Designing a minibinder for a bacterial formyl transferase N-terminal domain-containing protein

Target sequence: MILARYMQILSNKMCKDFYGKIINIHHSFLPSFKGAKPYHQAYEKGVKILGATAHYVSSELDEGPIIDQSVERVNHSKTPRDLELIGRDLESITLARAVKYHIERRIFINNSKTVIFN

Starting binder sequence: PSPAVRYRRAVLRALLRALALVRRRWREAEDDEPAPLDVQPQVVFDPDDPDRARVDVGPPRPLPRGSPVGRRRARRLLALRAEVRREFAEALRQ

Computed backbone of the complex, before any changes:
């Protein structure tokens, strides 16, 4: 299967059939970093937090409803490698939690937002 | 436990195993790699069968082609994708 964020016009049916069925994970920084090596860019910028966002995939690239987010504080003692390790772990935990909510049927999508029932 | 509870636990267990595999391969990447394996996993649920799921991995953007470095990265990415899909499917059947 092709990653949904790269779908073409022929994928309109797939986007409808898979609405609320594909969960993606993405790093979330402030500022947002483009291109390769986002954690090296975070190091060079001196960020104080790392973040990860799990969301459903929609027909608009990177615009689907947010399911869950996580953050972790970091400081100047972290190397670029440290930030990558921390960030990848944060992505993994956030994705796993989002999948748990989904399979437990706790997520309701309303107006491009989610409500999570506990 | 009910069948639904067992399925949910199996999916989470399989996902955690697949993510651990990706993390291990990432940690094994060489320091002189121009970029580490930049993979983003997705979990895809079957729209026609709520009891079927799979994990896909891939780069956020196409890899460069036509260089020895680019070709090696593409081969490793494809191998990783196949390994992750196998691990997830195997774990889900348990």

All structures and outcomes here are computed predictions, not laboratory measurements.

1. Relative to the starting design, Q42L + V43G makes the predicted interaction much weaker. Binder Gln42 lies against target Ile22 and Asn24, while Val43 pairs its backbone with target Ile23 and meets Leu95 and Val99. The variant has no reliable pose. Glycine may loosen this strand and leave a hydrophobic gap, though Leu42 could share the blame. The starting design remains the working design.

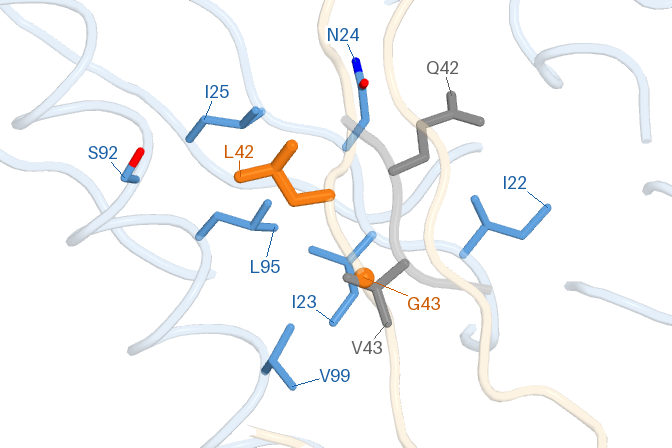
Q42L + V43G on the earlier pose near target Ile22, Asn24 and Val99, with old side chains gray, new ones orange and target residues blue. The close-ups each come from a single predicted structure, whose polar contacts are dashed; the text goes by what most predictions agree on, which may be fewer bonds.

2. R8Y + D38E is predicted to reduce affinity. In the binder's first helix, Tyr8 keeps arginine's contacts with target Ile103 and Glu104, hydrogen-bonds to the latter and reaches Lys100. In the loop, Glu38 loses aspartate's salt bridge to target Arg88. That loss may outweigh the gains, and both replacements are dropped.

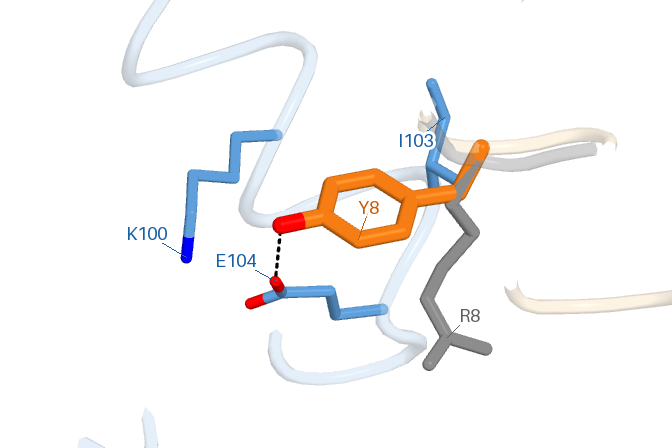
R8Y beside target Lys100, Ile103 and Glu104.

3. With P60S + A79R, binding would probably improve. Binder Ser60, in a loop, only grazes target Arg5, and position 79, in the second helix, makes no lasting contact before or after. Binder Arg61 now rests on target Ala36, so the loop may settle differently without proline, but the contacts explain little. This becomes the working design.

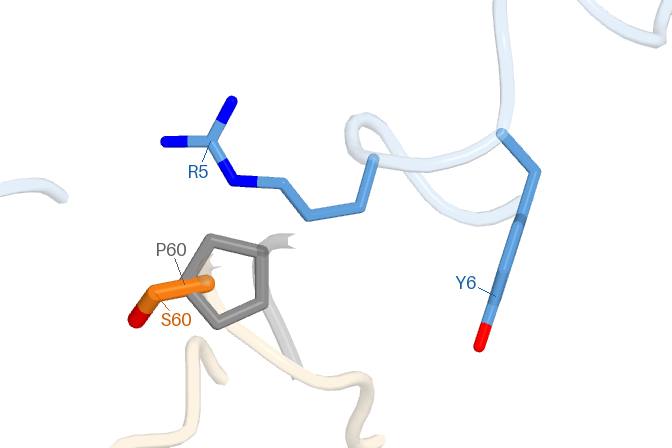
P60S near target Arg5 and Tyr6.

4. Following R23M + F45Y, the binder is expected to bind far less tightly, and no dependable pose emerges. Methionine cannot keep binder Arg23's salt bridge to target Asp89. Tyrosine brings a hydroxyl to where binder Phe45 nestles among target Lys21, Ile23, His102 and Ile103. Either could be costly, and neither is kept.

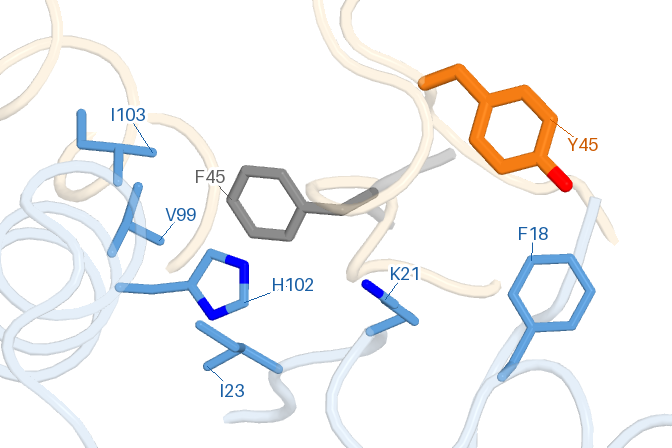
R23M's partner F45Y on the earlier pose, among target Lys21, Ile23, His102 and Ile103.

5. Compared with the working design, R27Q + E33S makes the modelled interaction neither stronger nor weaker. Binder Arg27, in the first helix, leans on target Leu85, whereas glutamine only brushes Leu85 and Arg81. Loop position 33 makes no steady contact either way. Both seem peripheral, and the working design stands.

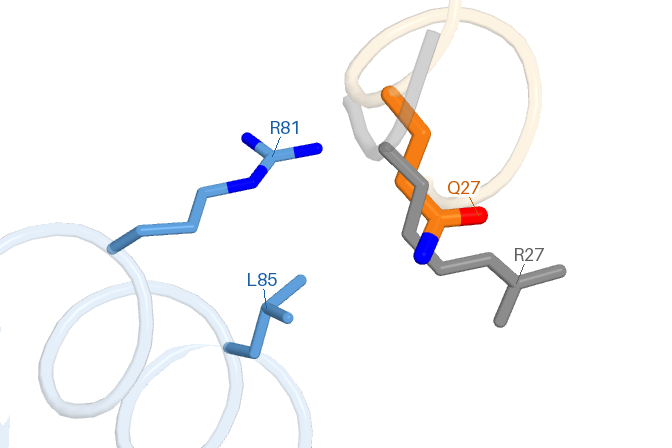
R27Q near target Arg81 and Leu85.

6. The prediction for R27A + R61E is roughly affinity-neutral. Binder Ala27 gives up target Leu85, and Glu61 keeps target Gly35 but loses Ala36. Tolerance of alanine again suggests that the long side chain at 27 contributes little in this pose. The pair is not adopted.

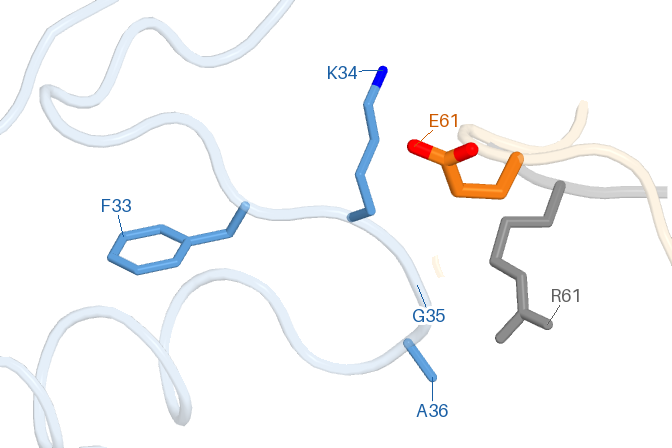
R61E beside target Lys34, Gly35 and Ala36.

7. If L19Q + W26L + S60A + L63R were made, binding would probably be compromised. In the binder's first helix, Gln19 hydrogen-bonds to the backbone of target Ser92 but loses leucine's contact with Leu95. Leu26 retains target Arg88 while losing tryptophan's reach to Arg81 and Glu84. Loop residues 60 and 63 contribute little contact. Reduced helix packing is a possible cause, but no replacement is isolated, and all are discarded.

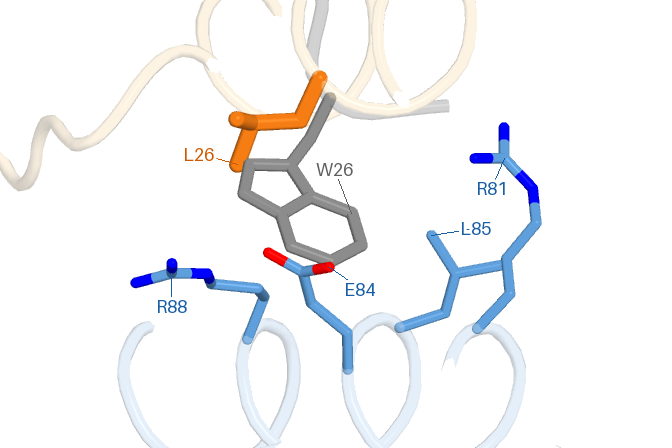
W26L facing target Arg81, Glu84 and Arg88.

8. After L19A + P50M, the binder is predicted to bind much less tightly. Binder Ala19 loses target Leu95 and scarcely reaches Ser92. Loop residue Met50 gains packing against target His102 and Arg105, but the pose shifts and binder Leu15 leaves target Ala96. Alanine may be too small to seat the helix. The working design is unchanged.

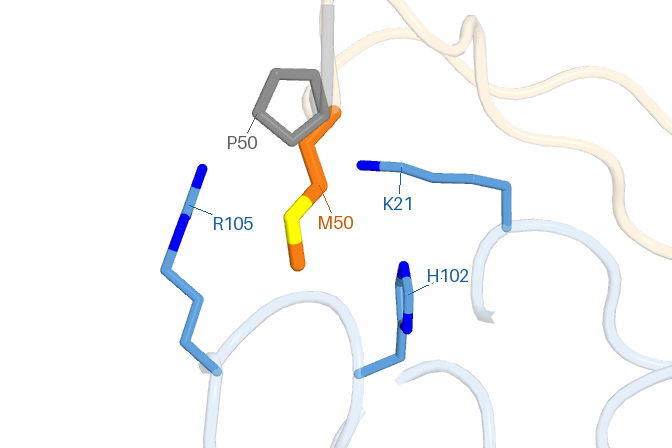
P50M near target Lys21, His102 and Arg105.

9. P47S + R61F weakens the computed interaction relative to the working design. Binder Pro47, just past the first strand, rests on target Phe18, while serine merely skims Lys21. Phe61 meets target Gly35 and Ala36 as arginine does. Losing proline's nonpolar contact and rigidity is the likelier cost, and the variant is set aside.

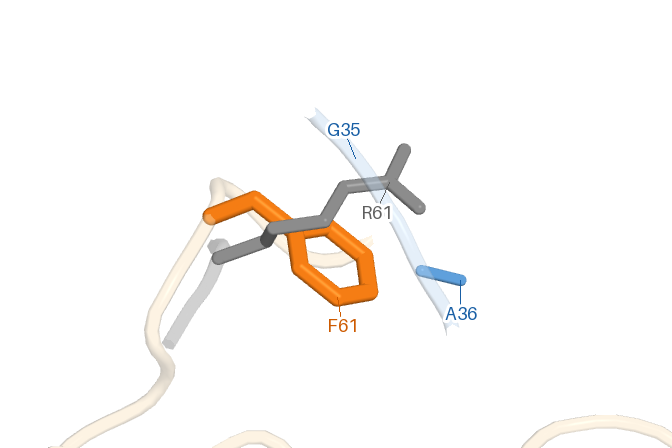
R61F against target Gly35 and Ala36.

10. R8W + V43L is predicted to be strongly affinity-reducing. Binder Trp8 keeps target Ile103 but loses Glu104. Leu43 preserves the backbone bond to target Ile23 and the Val99 contact, but loses Leu95. The pose moves, and binder Leu15 parts from target Ala96 and Val99. The added bulk may pry the helix from its seat, so neither replacement carries forward.

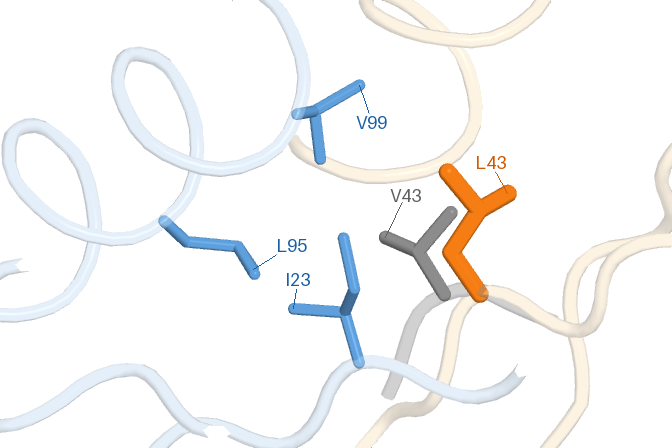
V43L among target Ile23, Leu95 and Val99.

11. With D38L + Q40D + P50E + D56M, binding would probably suffer badly. Binder Leu38 forfeits the salt bridge to target Arg88. Asp40 loses glutamine's hydrogen bond to target Arg5 and sits near Glu91, where repulsion is plausible. Met56 loses contact with target Met1. Glu50 forms salt bridges with target Lys21 and Arg105, which apparently cannot compensate in the shifted pose. None is retained.

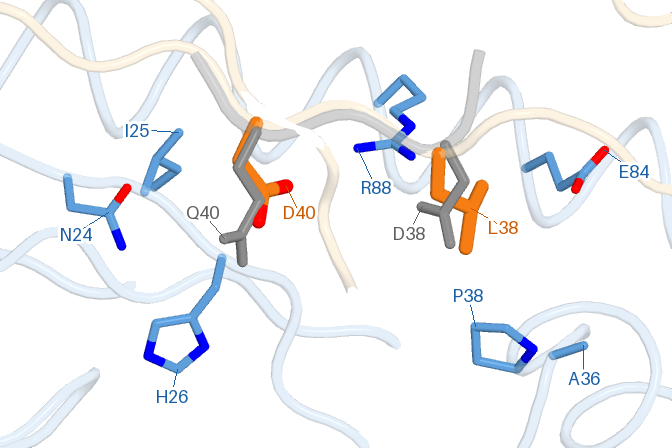
Q40D + D38L near target His26, Pro38 and Arg88.

12. Following W26Q + R54L, the binder is expected to bind more tightly. Binder Gln26 hardly reaches target Arg88 and abandons Arg81 and Glu84, while Leu54, in the second strand, loses target Met1. Elsewhere, binder Arg23 settles against target Arg88, and Pro36 against Lys37. The gain is not obvious from these contacts, but it shows Trp26 is dispensable and cautions against blaming its loss for variant 7. This is the new working design.

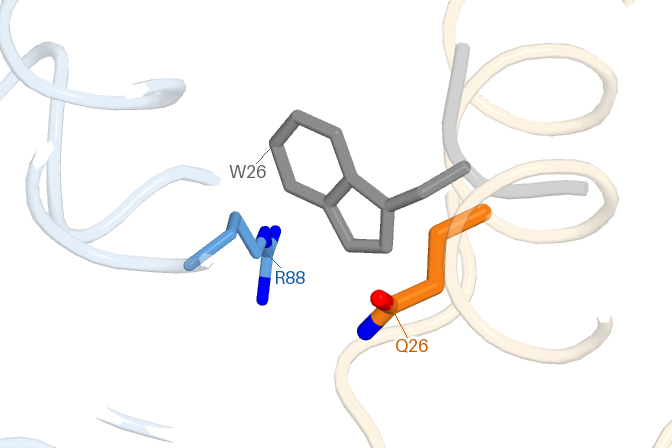
W26Q near target Arg88, with the earlier binder laid onto the new pose.

13. Against that design, L19H + R27E makes the predicted interaction much weaker. Histidine replaces the binder leucine lying on target Ser92 and Leu95, and glutamate reverses a charge near target Arg81. That reversal might seem helpful, although target Glu84 is also nearby. Without a trustworthy pose the cause stays unresolved, and the pair is dropped.

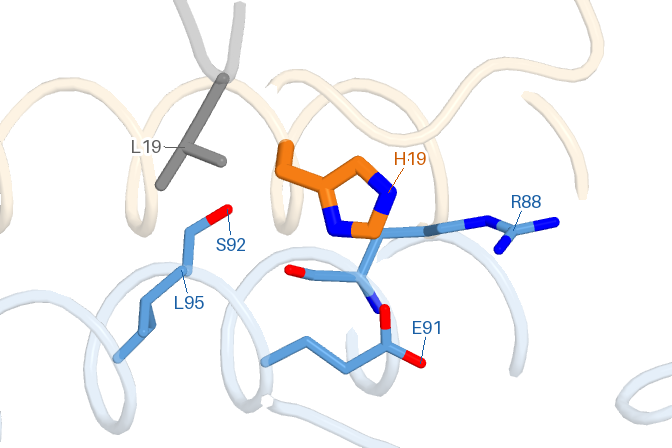
L19H on the earlier pose, near target Glu91, Ser92 and Leu95.

14. The forecast for R8Y + Q42W is sharply reduced affinity. Binder Tyr8 gains target Lys100 but loses the salt bridge to Glu104. Trp42 keeps glutamine's contacts, including the hydrogen bond to target Asn24, and adds Tyr6 and Val57. More contact need not mean a better fit, and every aromatic replacement at 8 has appeared in a poorer variant. The working design stays.

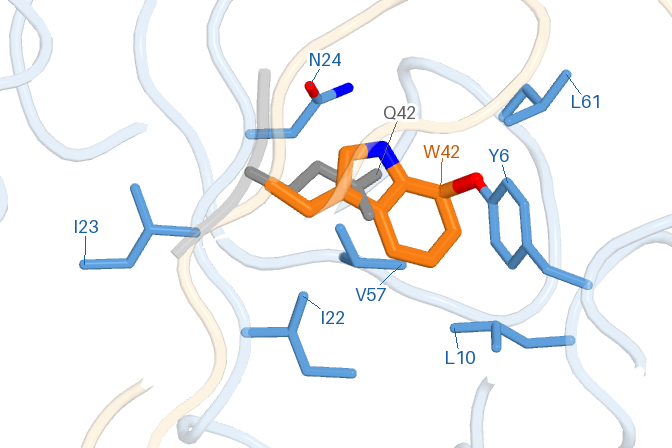
Q42W among target Tyr6, Ile22, Asn24 and Val57.

15. If L19H + Q40N + P41F + R61E were made, binding would probably be improved. Binder His19 hydrogen-bonds to target Glu91 and keeps Leu95. Asn40 turns glancing contacts into packing on target Asn24 and His26, with a hydrogen bond to His26. Phe41 keeps the backbone pairing with target Ile25 and adds hydrophobic contact with Leu95. Glu61 meets target Lys34 and bonds to the Gly35 backbone. The pose shifts, bringing binder Leu16 onto target Leu95 and Ala96. Given variants 6 and 13, Glu61 and His19 appear to depend on context. All four enter the working design.

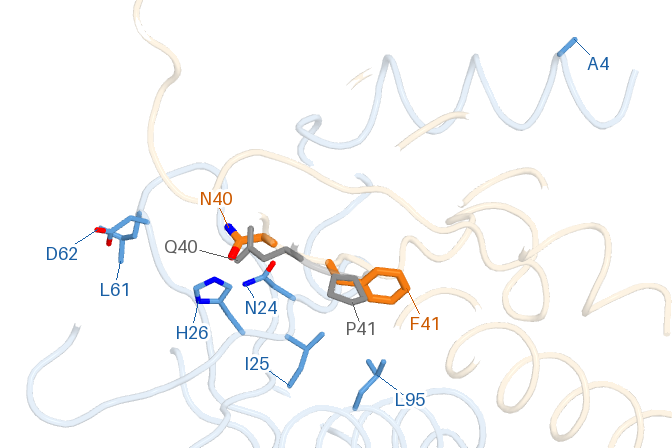
P41F + Q40N beside target Asn24, Ile25, His26 and Leu95.

16. After P47H + D48W + V55Y + R85Y, the binder is expected to hold the target far less tightly. Binder His47 bonds to the backbone of target Asp17 but leaves Phe18, and Trp48 loses the salt bridge to target Arg5. Tyr55 loses a backbone hydrogen bond to target Tyr6, and Tyr85 loses packing on that same residue. These bulky rings plausibly disrupt this edge of the interface as the pose shifts. None is kept.

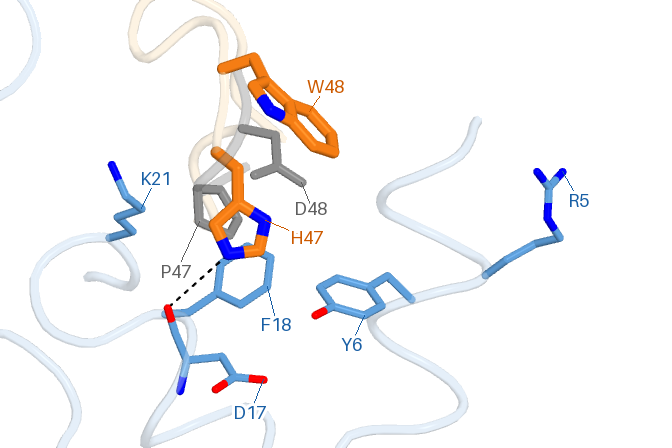
P47H + D48W near target Arg5, Asp17, Phe18 and Lys21.

17. Relative to the working design, F45Y + D56E weakens the modelled interaction. Binder Tyr45 keeps its backbone pairing and gains a hydrogen bond with target His102, but loses packing on Lys21 and Ile23. Glu56 loses aspartate's salt bridge to target Lys13, and the pose moves. Together with variant 4, this suggests phenylalanine suits the largely nonpolar site better, though tyrosine is never tested alone. Both replacements are dropped.

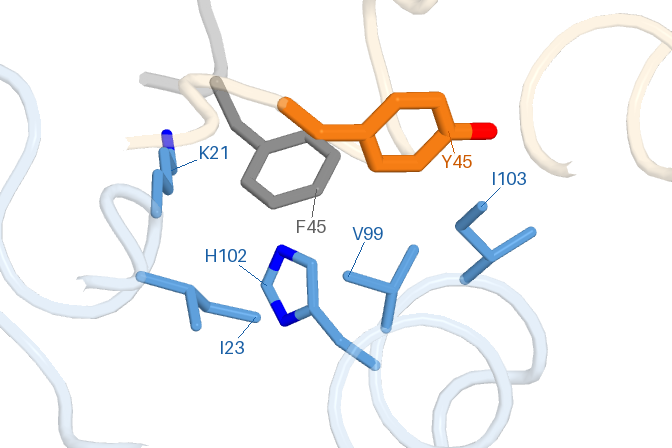
F45Y among target Lys21, Ile23, His102 and Ile103.

18. E30W + V43M is predicted to lower affinity. Binder Trp30 spreads over target His40, Pro80, Arg81 and Glu84, but loses glutamate's hydrogen bond to the Lys37 backbone. Met43 adds packing on target Ile23 and Val99. The pose shifts, and binder Arg23 loses its bond to the backbone of target Ile25. The larger side chains may displace useful polar contacts, and the variant is not adopted.

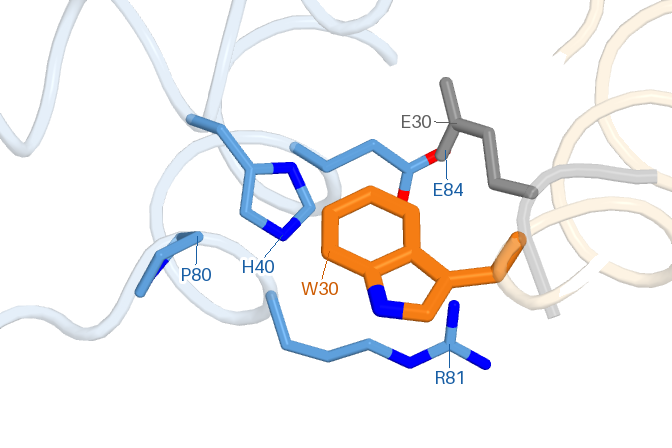
E30W near target His40, Pro80, Arg81 and Glu84, with the earlier binder laid onto the new pose.

The best design overall is variant 15, carrying L19H + W26Q + Q40N + P41F + R54L + P60S + R61E + A79R. It is predicted to bind far better than the starting design, and its modelled interface is confident.

Final binder sequence: PSPAVRYRRAVLRALLRAHALVRRRQREAEDDEPAPLDVNFQVVFDPDDPDRALVDVGPSEPLPRGSPVGRRRARRLLRLRAEVRREFAEALRQ

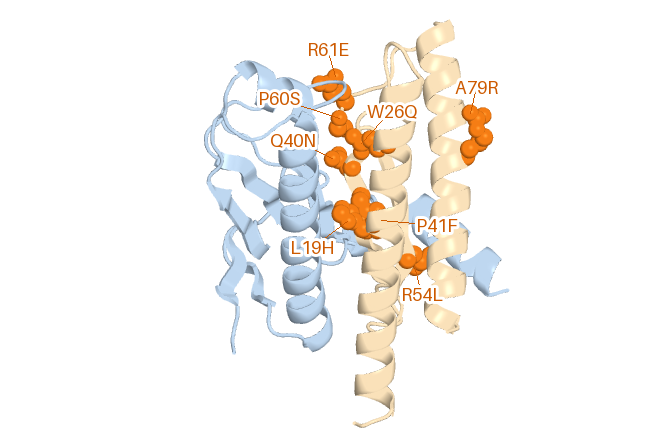
The final complex, with the target pale blue, the binder pale orange and side chains that differ from the start as orange spheres.

The predictions favor a binder strand whose residues 41, 43 and 45 pair by their backbones with target Ile25, Ile23 and Lys21. The preferred side chains are phenylalanine at 41 and 45 for hydrophobic packing, compact valine at 43, and neutral amides at 40 and 42 for target His26 and Asn24. Binder Val44 and Pro47 cover target Phe18.

Alongside the strand, the predictions favor leucines at binder positions 12, 15 and 16 over target Leu95, Ala96 and Val99, with Arg8 against Ile103 and with His19 and Arg23 engaging Glu91. Around this core, binder Asp38 bonds to target His26 and His27, Asp46 and Asp48 pair with target Arg5, and Asp56 pairs with target Lys13. Binder position 26 needs no large ring, and 27 tolerates glutamine or alanine in the earlier pose.

The predictions disfavor aromatics at binder position 8, alanine at 19, glycine or longer side chains at 43, tyrosine at 45, and the loss of Pro47 or of the aspartates at 38, 48 and 56. Because every variant combines replacements, these preferences are inferences, best supported where they recur.